# Redesigning a minibinder for a TetR family regulator

The binder covers a largely helical surface, edged by loops, on a putative TetR family transcriptional regulator from Gordonia. It is a 64-residue minibinder with two helices joined by a loop. All structures and binding effects described here are calculated, not measured.

Target sequence: MNQGLLENVPPQTATRDRLLQCAEELFATASYDTVSVRAICAAADANVAAVHYHFGTKEDLVVALLDERLVPRWRRALDSLTPTTPVPQVVDALLAPFTEAQSEELGRTHLHLLARLIADAPRTRRPGGWTSLRDWSATLPDLDEKTARTRWALAFDLILTVFGRADRAPLSPDALGALRSFVIAGLTAPA

Starting binder: MSEEERLEEARRKLRELEEEFRAAKERARREGRNPFYPAFLEYLFARYIYPILLRVLFRERRRR

Predicted structure:
């Protein structure tokens, strides 16, 4: 998914991979704002222009890092679902990668980076026409497609906002349970 | 690079990304899988990542 947008140079180069690895290590041990593109290049023993060449900006590098190291956690969880999977199980599959990541040092680093991208995202979204969430509407068959898509959009926004709070402690078990119950109730409410 | 050229490049990259999500969904369906994962990725990009990437594309073009 990330190749077309982030492909400024051939993907899969040794230098590109080294930059990602060094960036991950630096973000694990220092705050986001203190890790510079120059420091990443130096840590990777790469040309000072290497991040720009392979990724673009620091934010582009972080998007690539998350796409390779965080986002795949959802692949297994979501690929096992069917349209007849009960909603509580669908919600659990969506939430589980967050809780798994929170239990790991590198996972907490990835979630912190996600939170920083979410915090920096402009409030107004520009892309219209993308067909997001139509496929998810099948999990709510008693609703028309538009209503089901709207409920899922609200659920995703809430979940990502809760986990995307910058510089906040990981979600406690009680808060996670409350989030889970709230999302399930919202998705399954009468039409 | 002019503002018009930057916008057209951004539109081109958006179309490519849209095609990648569509192709990933079609691949999942052909393999007997539900496309929940690529649809989740599509939503993340459209909702939270796409505005960042547009801002980044304009900044990167300014460096030239």
């Amino acid at each position: 998914m990330n190749q077309g947008l982030l492909e400024n140079v051939p993907p899969q180069t040794a230098t590109r991979d080294r930059l990602l690895q060094c960036a991950e290590e630096l973000f694990a041990t220092a705050s986001y704002d203190t890790v510079s593109v120059r420091a990443i290049c130096a840590a990777a023993d790469a040309n000072v222009a290497a991040v720009h060449y392979h990724f673009g900006t620091k934010e582009d590098l972080v998007v690539a890092l998350l796409d390779e190291r965080l986002v795949p956690r959802w692949r297994r969880a979501l690929d096992s679902l069917t349209p007849t999977t009960p909603v509580p199980q669908v919600v659990d599959a969506l939430l589980a990668p967050f809780t798994e990541a929170q239990s790991e040092e590198l996972g907490r680093t990835h979630l912190h980076l996600l939170a920083r991208l979410i915090a920096d995202a402009p409030r107004t979204r520009r892309p219209g026409g993308w067909t997001s969430l139509r496929d998810w509407s099948a999990t709510l068959p008693d609703l028309d497609e538009k209503t089901a898509r709207t409920r899922w959009a609200l659920a995703f926004d809430l979940i990502l906002t809760v986990f995307g709070r910058a510089d906040r402690a990981p979600l406690s078990p009680d808060a996670l349970g409350a989030l889970r119950s709230f999302v399930i109730a919202g998705l399954t409410a009468p039409a | 690079m002019s503002e018009e050229e930057r916008l057209e490049e951004a539109r081109r990259k958006l179309r490519e990304l849209e095609e990648e999500f569509r192709a990933a969904k079609e691949r999942a369906r052909r393999e007997g899988r539900n496309p929940f994962y690529p649809a989740f990725l599509e939503y993340l990009f459209a909702r939270y990542i796409y505005p960042i990437l547009l801002r980044v594309l304009f900044r990167e073009r300014r460096r030239r």

Each round mutates the incumbent, the best design so far. Mutations carry forward only when the variant replaces it.

## The second helix

Round 1. Binder Tyr37 lies against target Val71, Trp74, Arg75 and Leu78. What does Y37R do?

Prediction: The mutation is expected to hurt, and no reliable pose emerges. A flexible, charged side chain probably substitutes poorly for a ring on this mostly nonpolar patch.

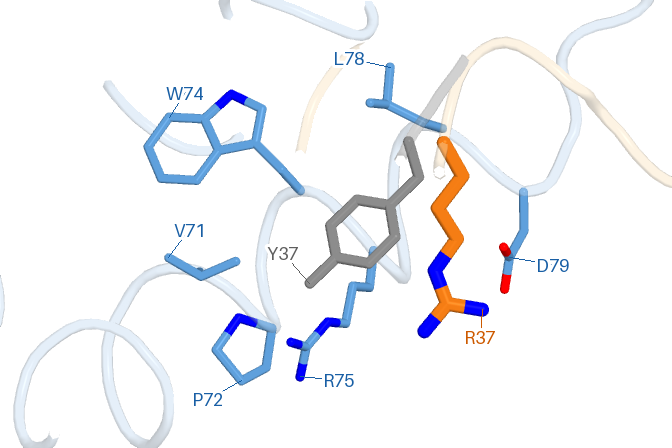
Y37R near target Val71, Trp74, Arg75 and Leu78, with the old side chain gray, the new one orange and target residues blue. The close-ups each come from a single predicted structure, whose polar contacts are dashed; the description keeps to bonds found in a majority of the models.

Round 2. Binder Arg59 only grazes target Thr57. Does R59Q matter?

Prediction: The variant is a better predicted binder and becomes the incumbent. Gln59 has no lasting target partner, and the contacts do not explain the gain.

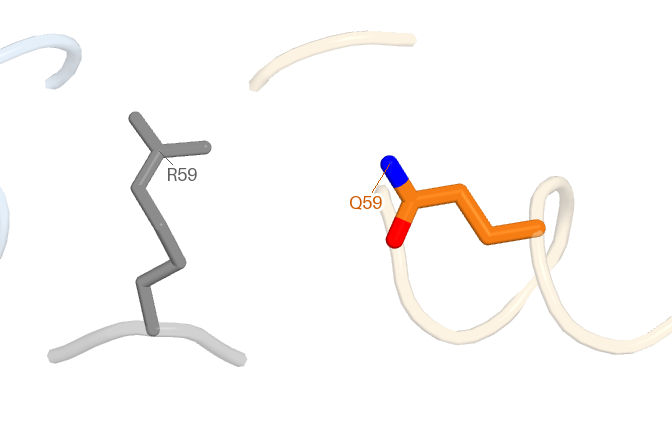
R59Q, with the old binder laid onto the new pose and no target residue close enough to draw.

Round 3. Binder Pro51 touches target Pro122, Leu53 touches target Asp60, and Phe58 has no regular partner. How does P51I+L53F+F58I fare?

Prediction: It is expected to hurt greatly, leaving the pose uncertain. Larger hydrophobic groups at 51 and 53 may fit badly, but no mutation can be singled out.

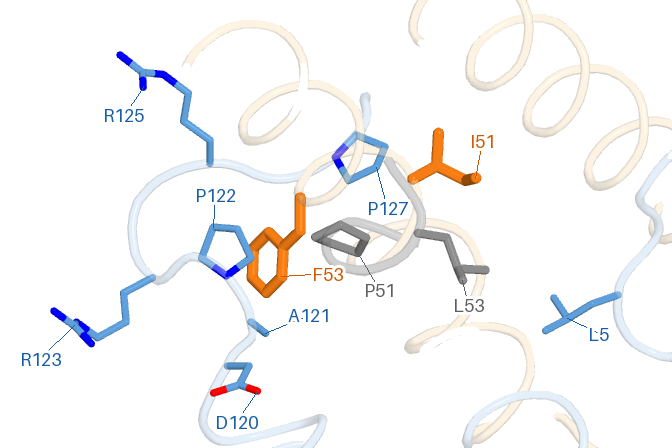
L53F and P51I laid onto the earlier pose, near target Asp120, Pro122 and Arg123.

Round 4. Binder Arg47 forms a salt bridge with target Asp157, while Arg12 makes no stable contact. What follows from R12K+R47A?

Prediction: The variant is predicted to bind more weakly. Neither new residue engages the target, and binder Tyr48 also loses its hydrogen bond to Asp157. Leaving that carboxylate without these partners is the likely cost.

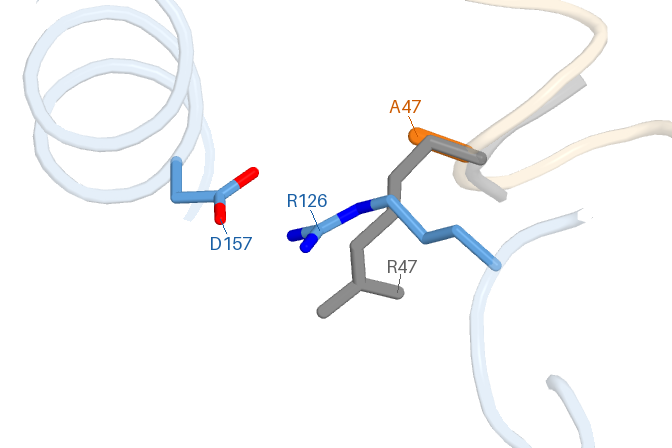
R47A near target Arg126 and Asp157.

Round 5. Binder Tyr48 contacts target Ile118, Leu160 and Asp157; Ile52 contacts target Glu59, Leu117, Asp120 and Ala121. What about Y48I+I52R?

Prediction: The pair is predicted to be helpful and is kept. Ile48 nestles against target Leu114, Leu117 and Ile118, while Arg52 lies along Glu59. An aliphatic group among aliphatic neighbours and a positive charge beside an acid could both contribute.

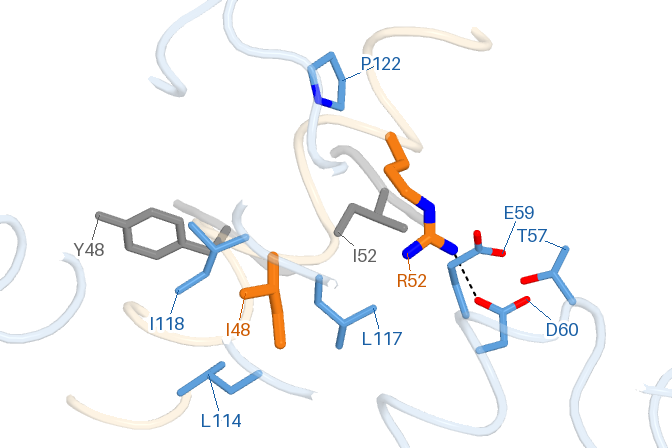
I52R and Y48I near target Glu59, Asp60, Leu114, Leu117 and Ile118.

## The loop and neighbouring helices

Round 6. Binder Tyr37 now also hydrogen-bonds to the backbone of target Val71. Binder Glu42 touches target Ser132, close to the like-charged Asp135. What does Y37I+E42L bring?

Prediction: It is predicted to be very damaging, with no dependable pose. Given round 1, losing the ring at 37 is a plausible cause, though Leu42 may share the blame.

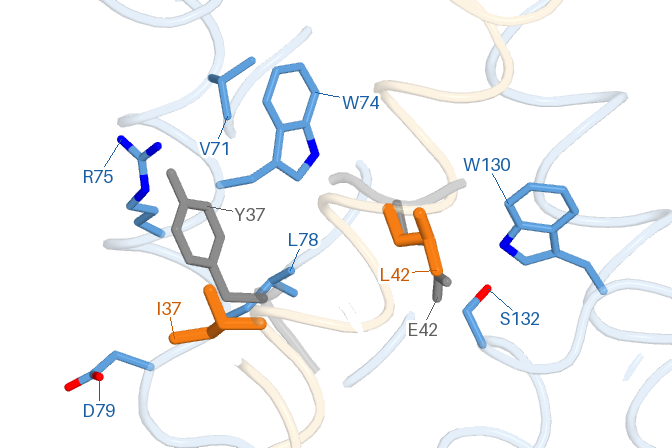
Y37I and E42L near target Val71, Trp74, Leu78 and Ser132.

Round 7. Binder Arg29 and Arg33 form salt bridges with target Asp135 and Asp79, respectively; Ala46 has no steady partner. How does R29Q+R33M+A46N compare?

Prediction: This is a poorer predicted binder. Both bridges disappear, which probably outweighs the new contact between Asn46 and target Gly129.

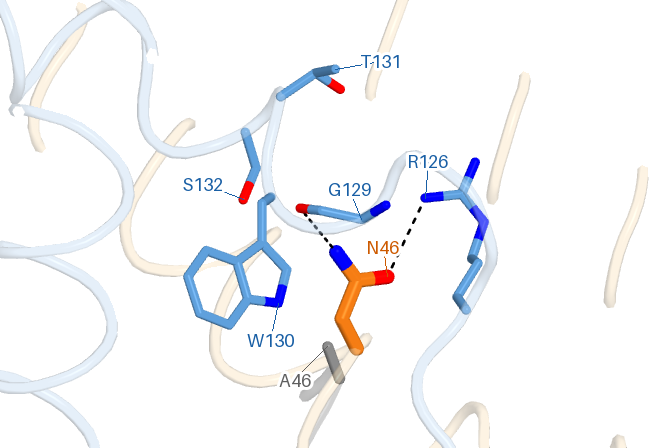
A46N near target Gly129, Trp130 and Thr131.

Round 8. Binder Asn34 touches target Pro83, Tyr37 covers the Trp74 patch, Phe45 lacks a stable partner, and Pro51 meets target Pro122. What happens with N34S+Y37F+F45K+P51S?

Prediction: The set is predicted to be advantageous and carries forward. In a shifted pose, Ser34 hydrogen-bonds to the target backbone at Leu78 and Leu81, Lys45 pairs with target Asp67, and Ser51 bonds to target Ile118's backbone and Asp120. Phe37 keeps most of the ring's packing, so the hydroxyl seems dispensable. The added polar contacts may explain the gain, but none is tested alone.

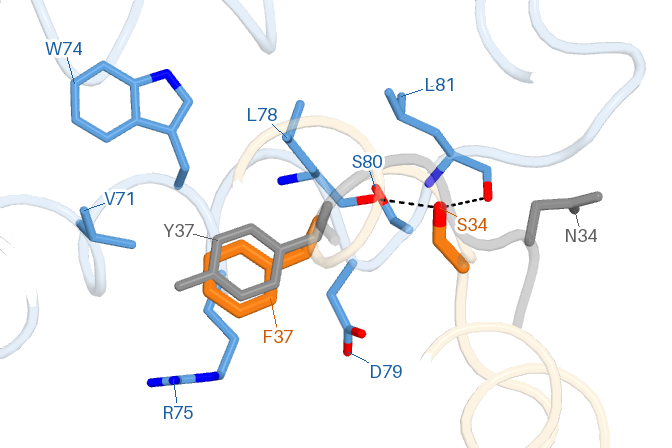
Y37F and N34S near target Val71, Trp74, Leu78 and Leu81.

Round 9. Binder Phe40 sits among target Trp74, Leu78, Leu94, Trp136 and Phe156. Binder Lys45 pairs with target Asp67, and Glu18 has no regular partner. What is the effect of E18K+F40T+K45A?

Prediction: The variant is predicted to bind far more weakly, and its placement is unreliable. Small, polar threonine probably leaves a hydrophobic pocket unfilled, and alanine cannot keep the salt bridge.

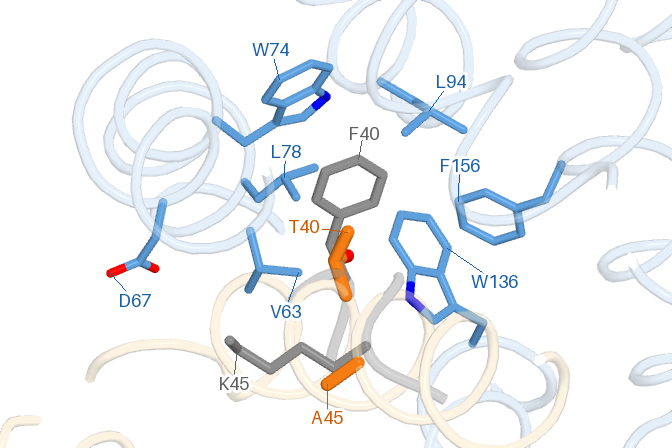
F40T and K45A near target Asp67, Trp74, Leu94 and Phe156.

Round 10. Binder Phe36 rests on target Leu81, Thr82, Asp135, Trp136 and Thr139, while Ala23 makes no lasting contact. Does A23R+F36Y change things?

Prediction: The pair is predicted to be harmless but no real improvement, so the incumbent stays. Arg23 finds no partner and Tyr36 keeps nearly the same neighbours, suggesting room for a hydroxyl.

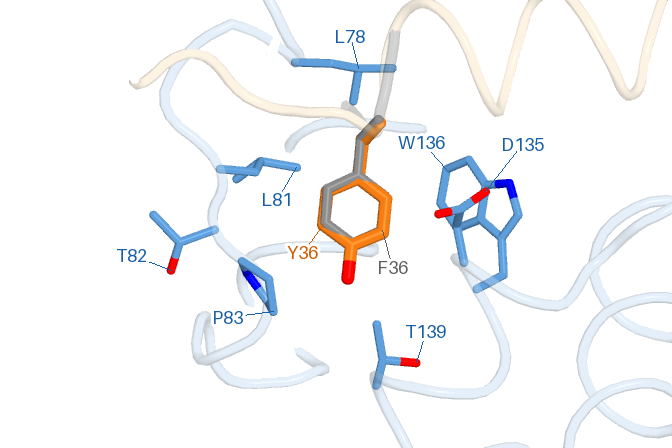
F36Y near target Leu81, Thr82, Trp136 and Thr139.

## Along the target's Asp120 to Asp135 stretch and beyond

Round 11. Binder Glu42 sits near the like-charged target Asp135, Leu54 skims the target loop from Asp120 to Arg126, and Ile49 has no steady partner. What does E42F+I49L+L54E do?

Prediction: It is expected to help and gives a new incumbent. Phe42 lies on target Gly129 and Ser132, Glu54 touches target Pro122 and forms a salt bridge with Arg123, and Leu49 remains unengaged. Relieving a repulsion while adding an attraction is a reasonable explanation.

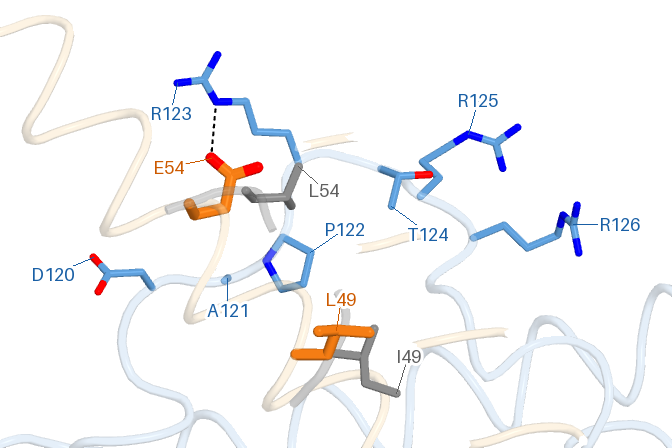
L54E and I49L near target Pro122, Arg123 and Arg125.

Round 12. Binder Leu14 touches target Gly128, Phe37 covers the Trp74 patch, and Arg61 is near target Arg123. Binder Arg47 pairs with target Asp157 and contacts Ile118, Pro122 and Leu160. How does L14A+F37Y+R47E+R61Y fare?

Prediction: It is predicted to be very harmful. Ala14 and Tyr61 make no stable contacts, while Tyr37 preserves the ring's packing. Glu47 pairs with target Arg125 but puts a negative charge beside Asp157, making it the main suspect, consistent with round 4.

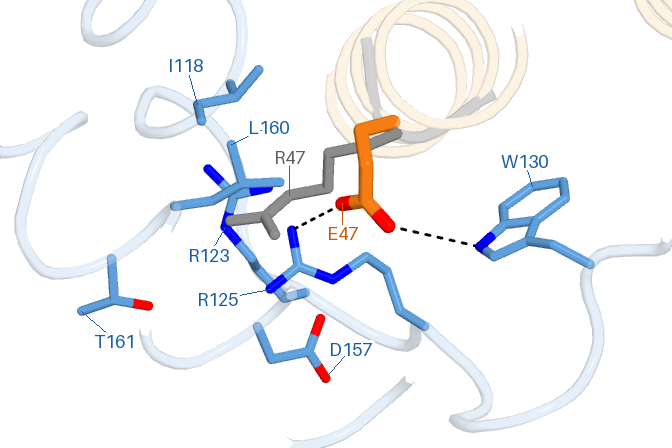
R47E near target Ile118, Arg125 and Asp157.

Round 13. Binder Lys25 pairs with target Asp135, Phe36 and Phe37 cover the Trp136 and Trp74 patches, and Ser51 bonds to target Asp120's backbone. What about K25L+F36R+F37A+S51P?

Prediction: The result is a much poorer predicted binder, with a shifted pose. Leu25 barely reaches Asp135, Ala37 retains only target Leu78, and Pro51 loses the hydrogen bond. Arg36 still meets Trp136 and bonds to target Thr82's backbone, apparently too little compensation for the lost rings and polar links.

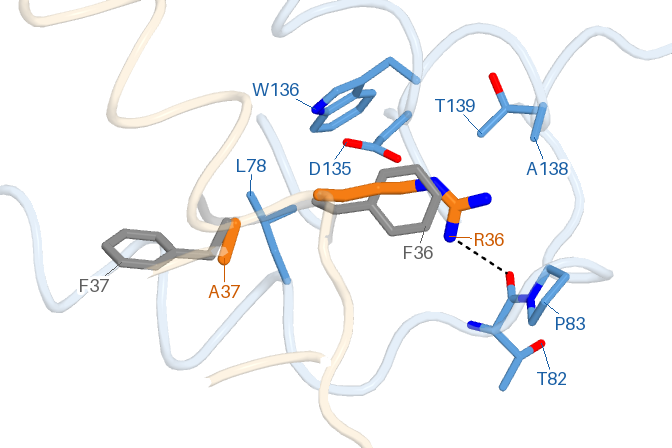
F36R and F37A near target Leu78, Thr82, Trp136 and Thr139.

Round 14. Binder Phe37 lies on target Trp74, and Ala39 and Phe42 on target Ser132. Binder Tyr43 contacts target Gly129, Leu133 and Phe156 and hydrogen-bonds to Asp157. What follows from F37Q+A39V+F42Q+Y43E?

Prediction: The set is expected to hurt severely. The binder shifts: Gln37 leaves its patch, Gln42 only brushes target Thr131, Val39 meets target Trp130 and Phe156, and Glu43 pairs with target Arg126. Binder Phe40 loses target Leu78 and Leu94, suggesting that replacing the rings unsettles neighbouring packing too.

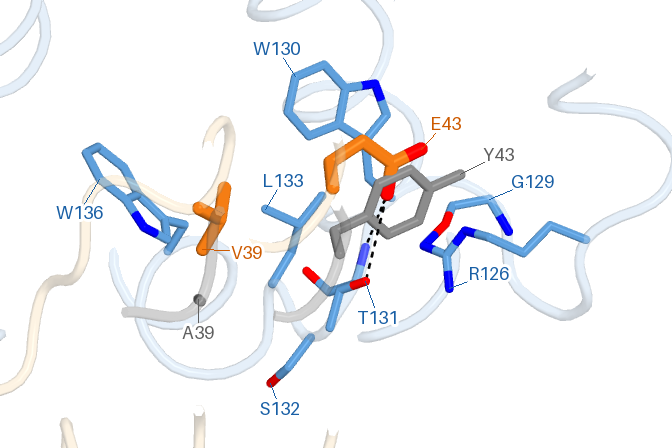
Y43E and A39V near target Arg126, Trp130 and Ser132, with the old binder laid onto the new pose.

Round 15. Binder Pro35 rests against target Asp135, and Ala46 grazes target Gly129. What does P35T+A46S bring?

Prediction: The pair is predicted to be damaging. Thr35 gains a hydrogen bond to Asp135, but binder Lys25 stops packing there, and Ser46 hardly touches the target. Proline's rigidity may help shape the start of the second helix.

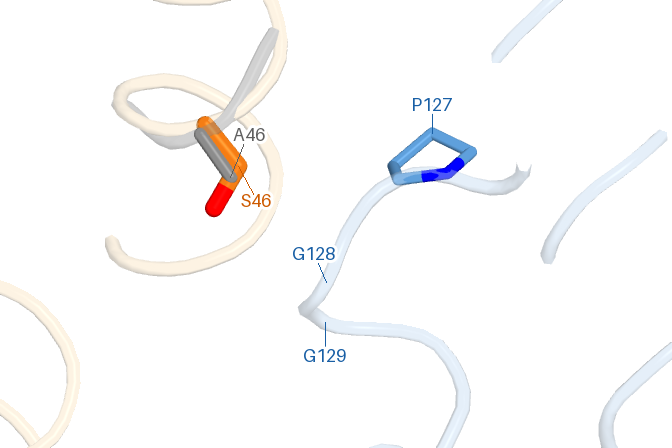
A46S near target Pro127, Gly128 and Gly129.

Round 16. Binder Pro35 meets target Asp135, while Ser51 touches target Ile118 and bonds to Asp120's backbone. How does P35G+S51P compare?

Prediction: The variant is predicted to bind more weakly. The pose shifts, Gly35 scarcely reaches Asp135, and Pro51 trades the hydrogen bond for packing on target Ala121 and Pro122. Both the added flexibility at 35 and the lost bond could contribute.

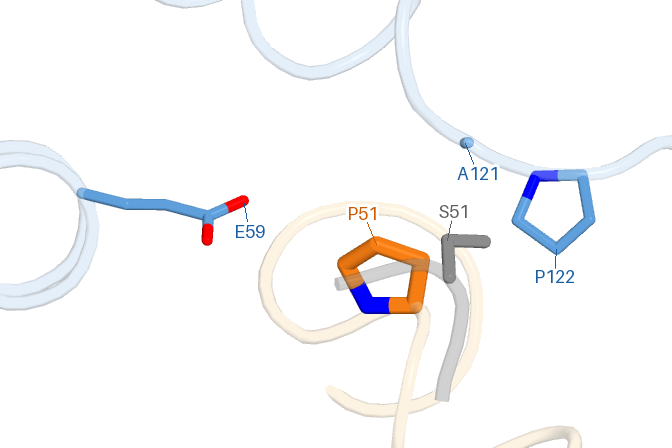
S51P near target Glu59, Ala121 and Pro122, with the old binder laid onto the new pose.

## What the target wants from a binder

The best design comes from round 11 and carries N34S+Y37F+E42F+F45K+Y48I+I49L+P51S+I52R+L54E+R59Q. It is a far better predicted binder than the start, with a confidently modelled interface.

Final binder: MSEEERLEEARRKLRELEEEFRAAKERARREGRSPFFPAFLFYLKARILYSRLERVLFQERRRR

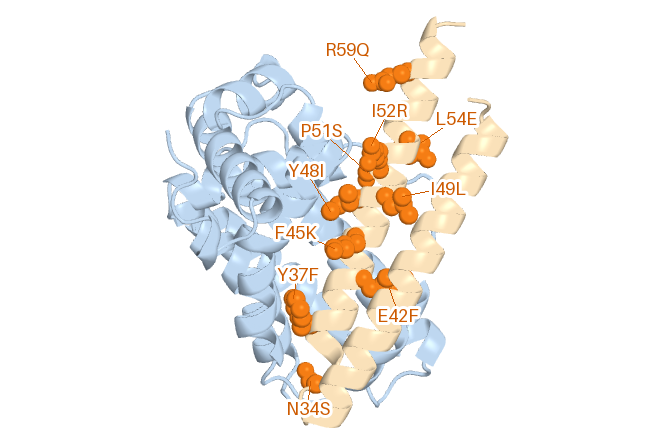
The final complex, with the target pale blue, the binder pale orange and side chains that differ from the start as orange spheres.

The predictions favor an aromatic core on the binder's second helix: Phe or Tyr at 36 against target Trp136, a ring at 37 against target Val71 and Trp74, Phe40 reaching target Leu94 and Phe156, and Tyr43 bonding to target Asp157. Phe42 and Ile48 extend the packing.

Around that core, they favor complementary charges: binder Arg47 for target Asp157, Lys25 for Asp135, Arg33 for Asp79, Lys45 for Asp67, Arg52 and Arg55 for Glu59, and Glu54 for Arg123. Binder Ser34 and Ser51 suit exposed target backbone, and proline suits position 35.

Most of these preferences are inferred from grouped mutations. On that evidence, the predictions argue against nonaromatic residues at binder position 37, shrinking Phe40, removing the charges that face the target's aspartates, and placing an acid beside target Asp157.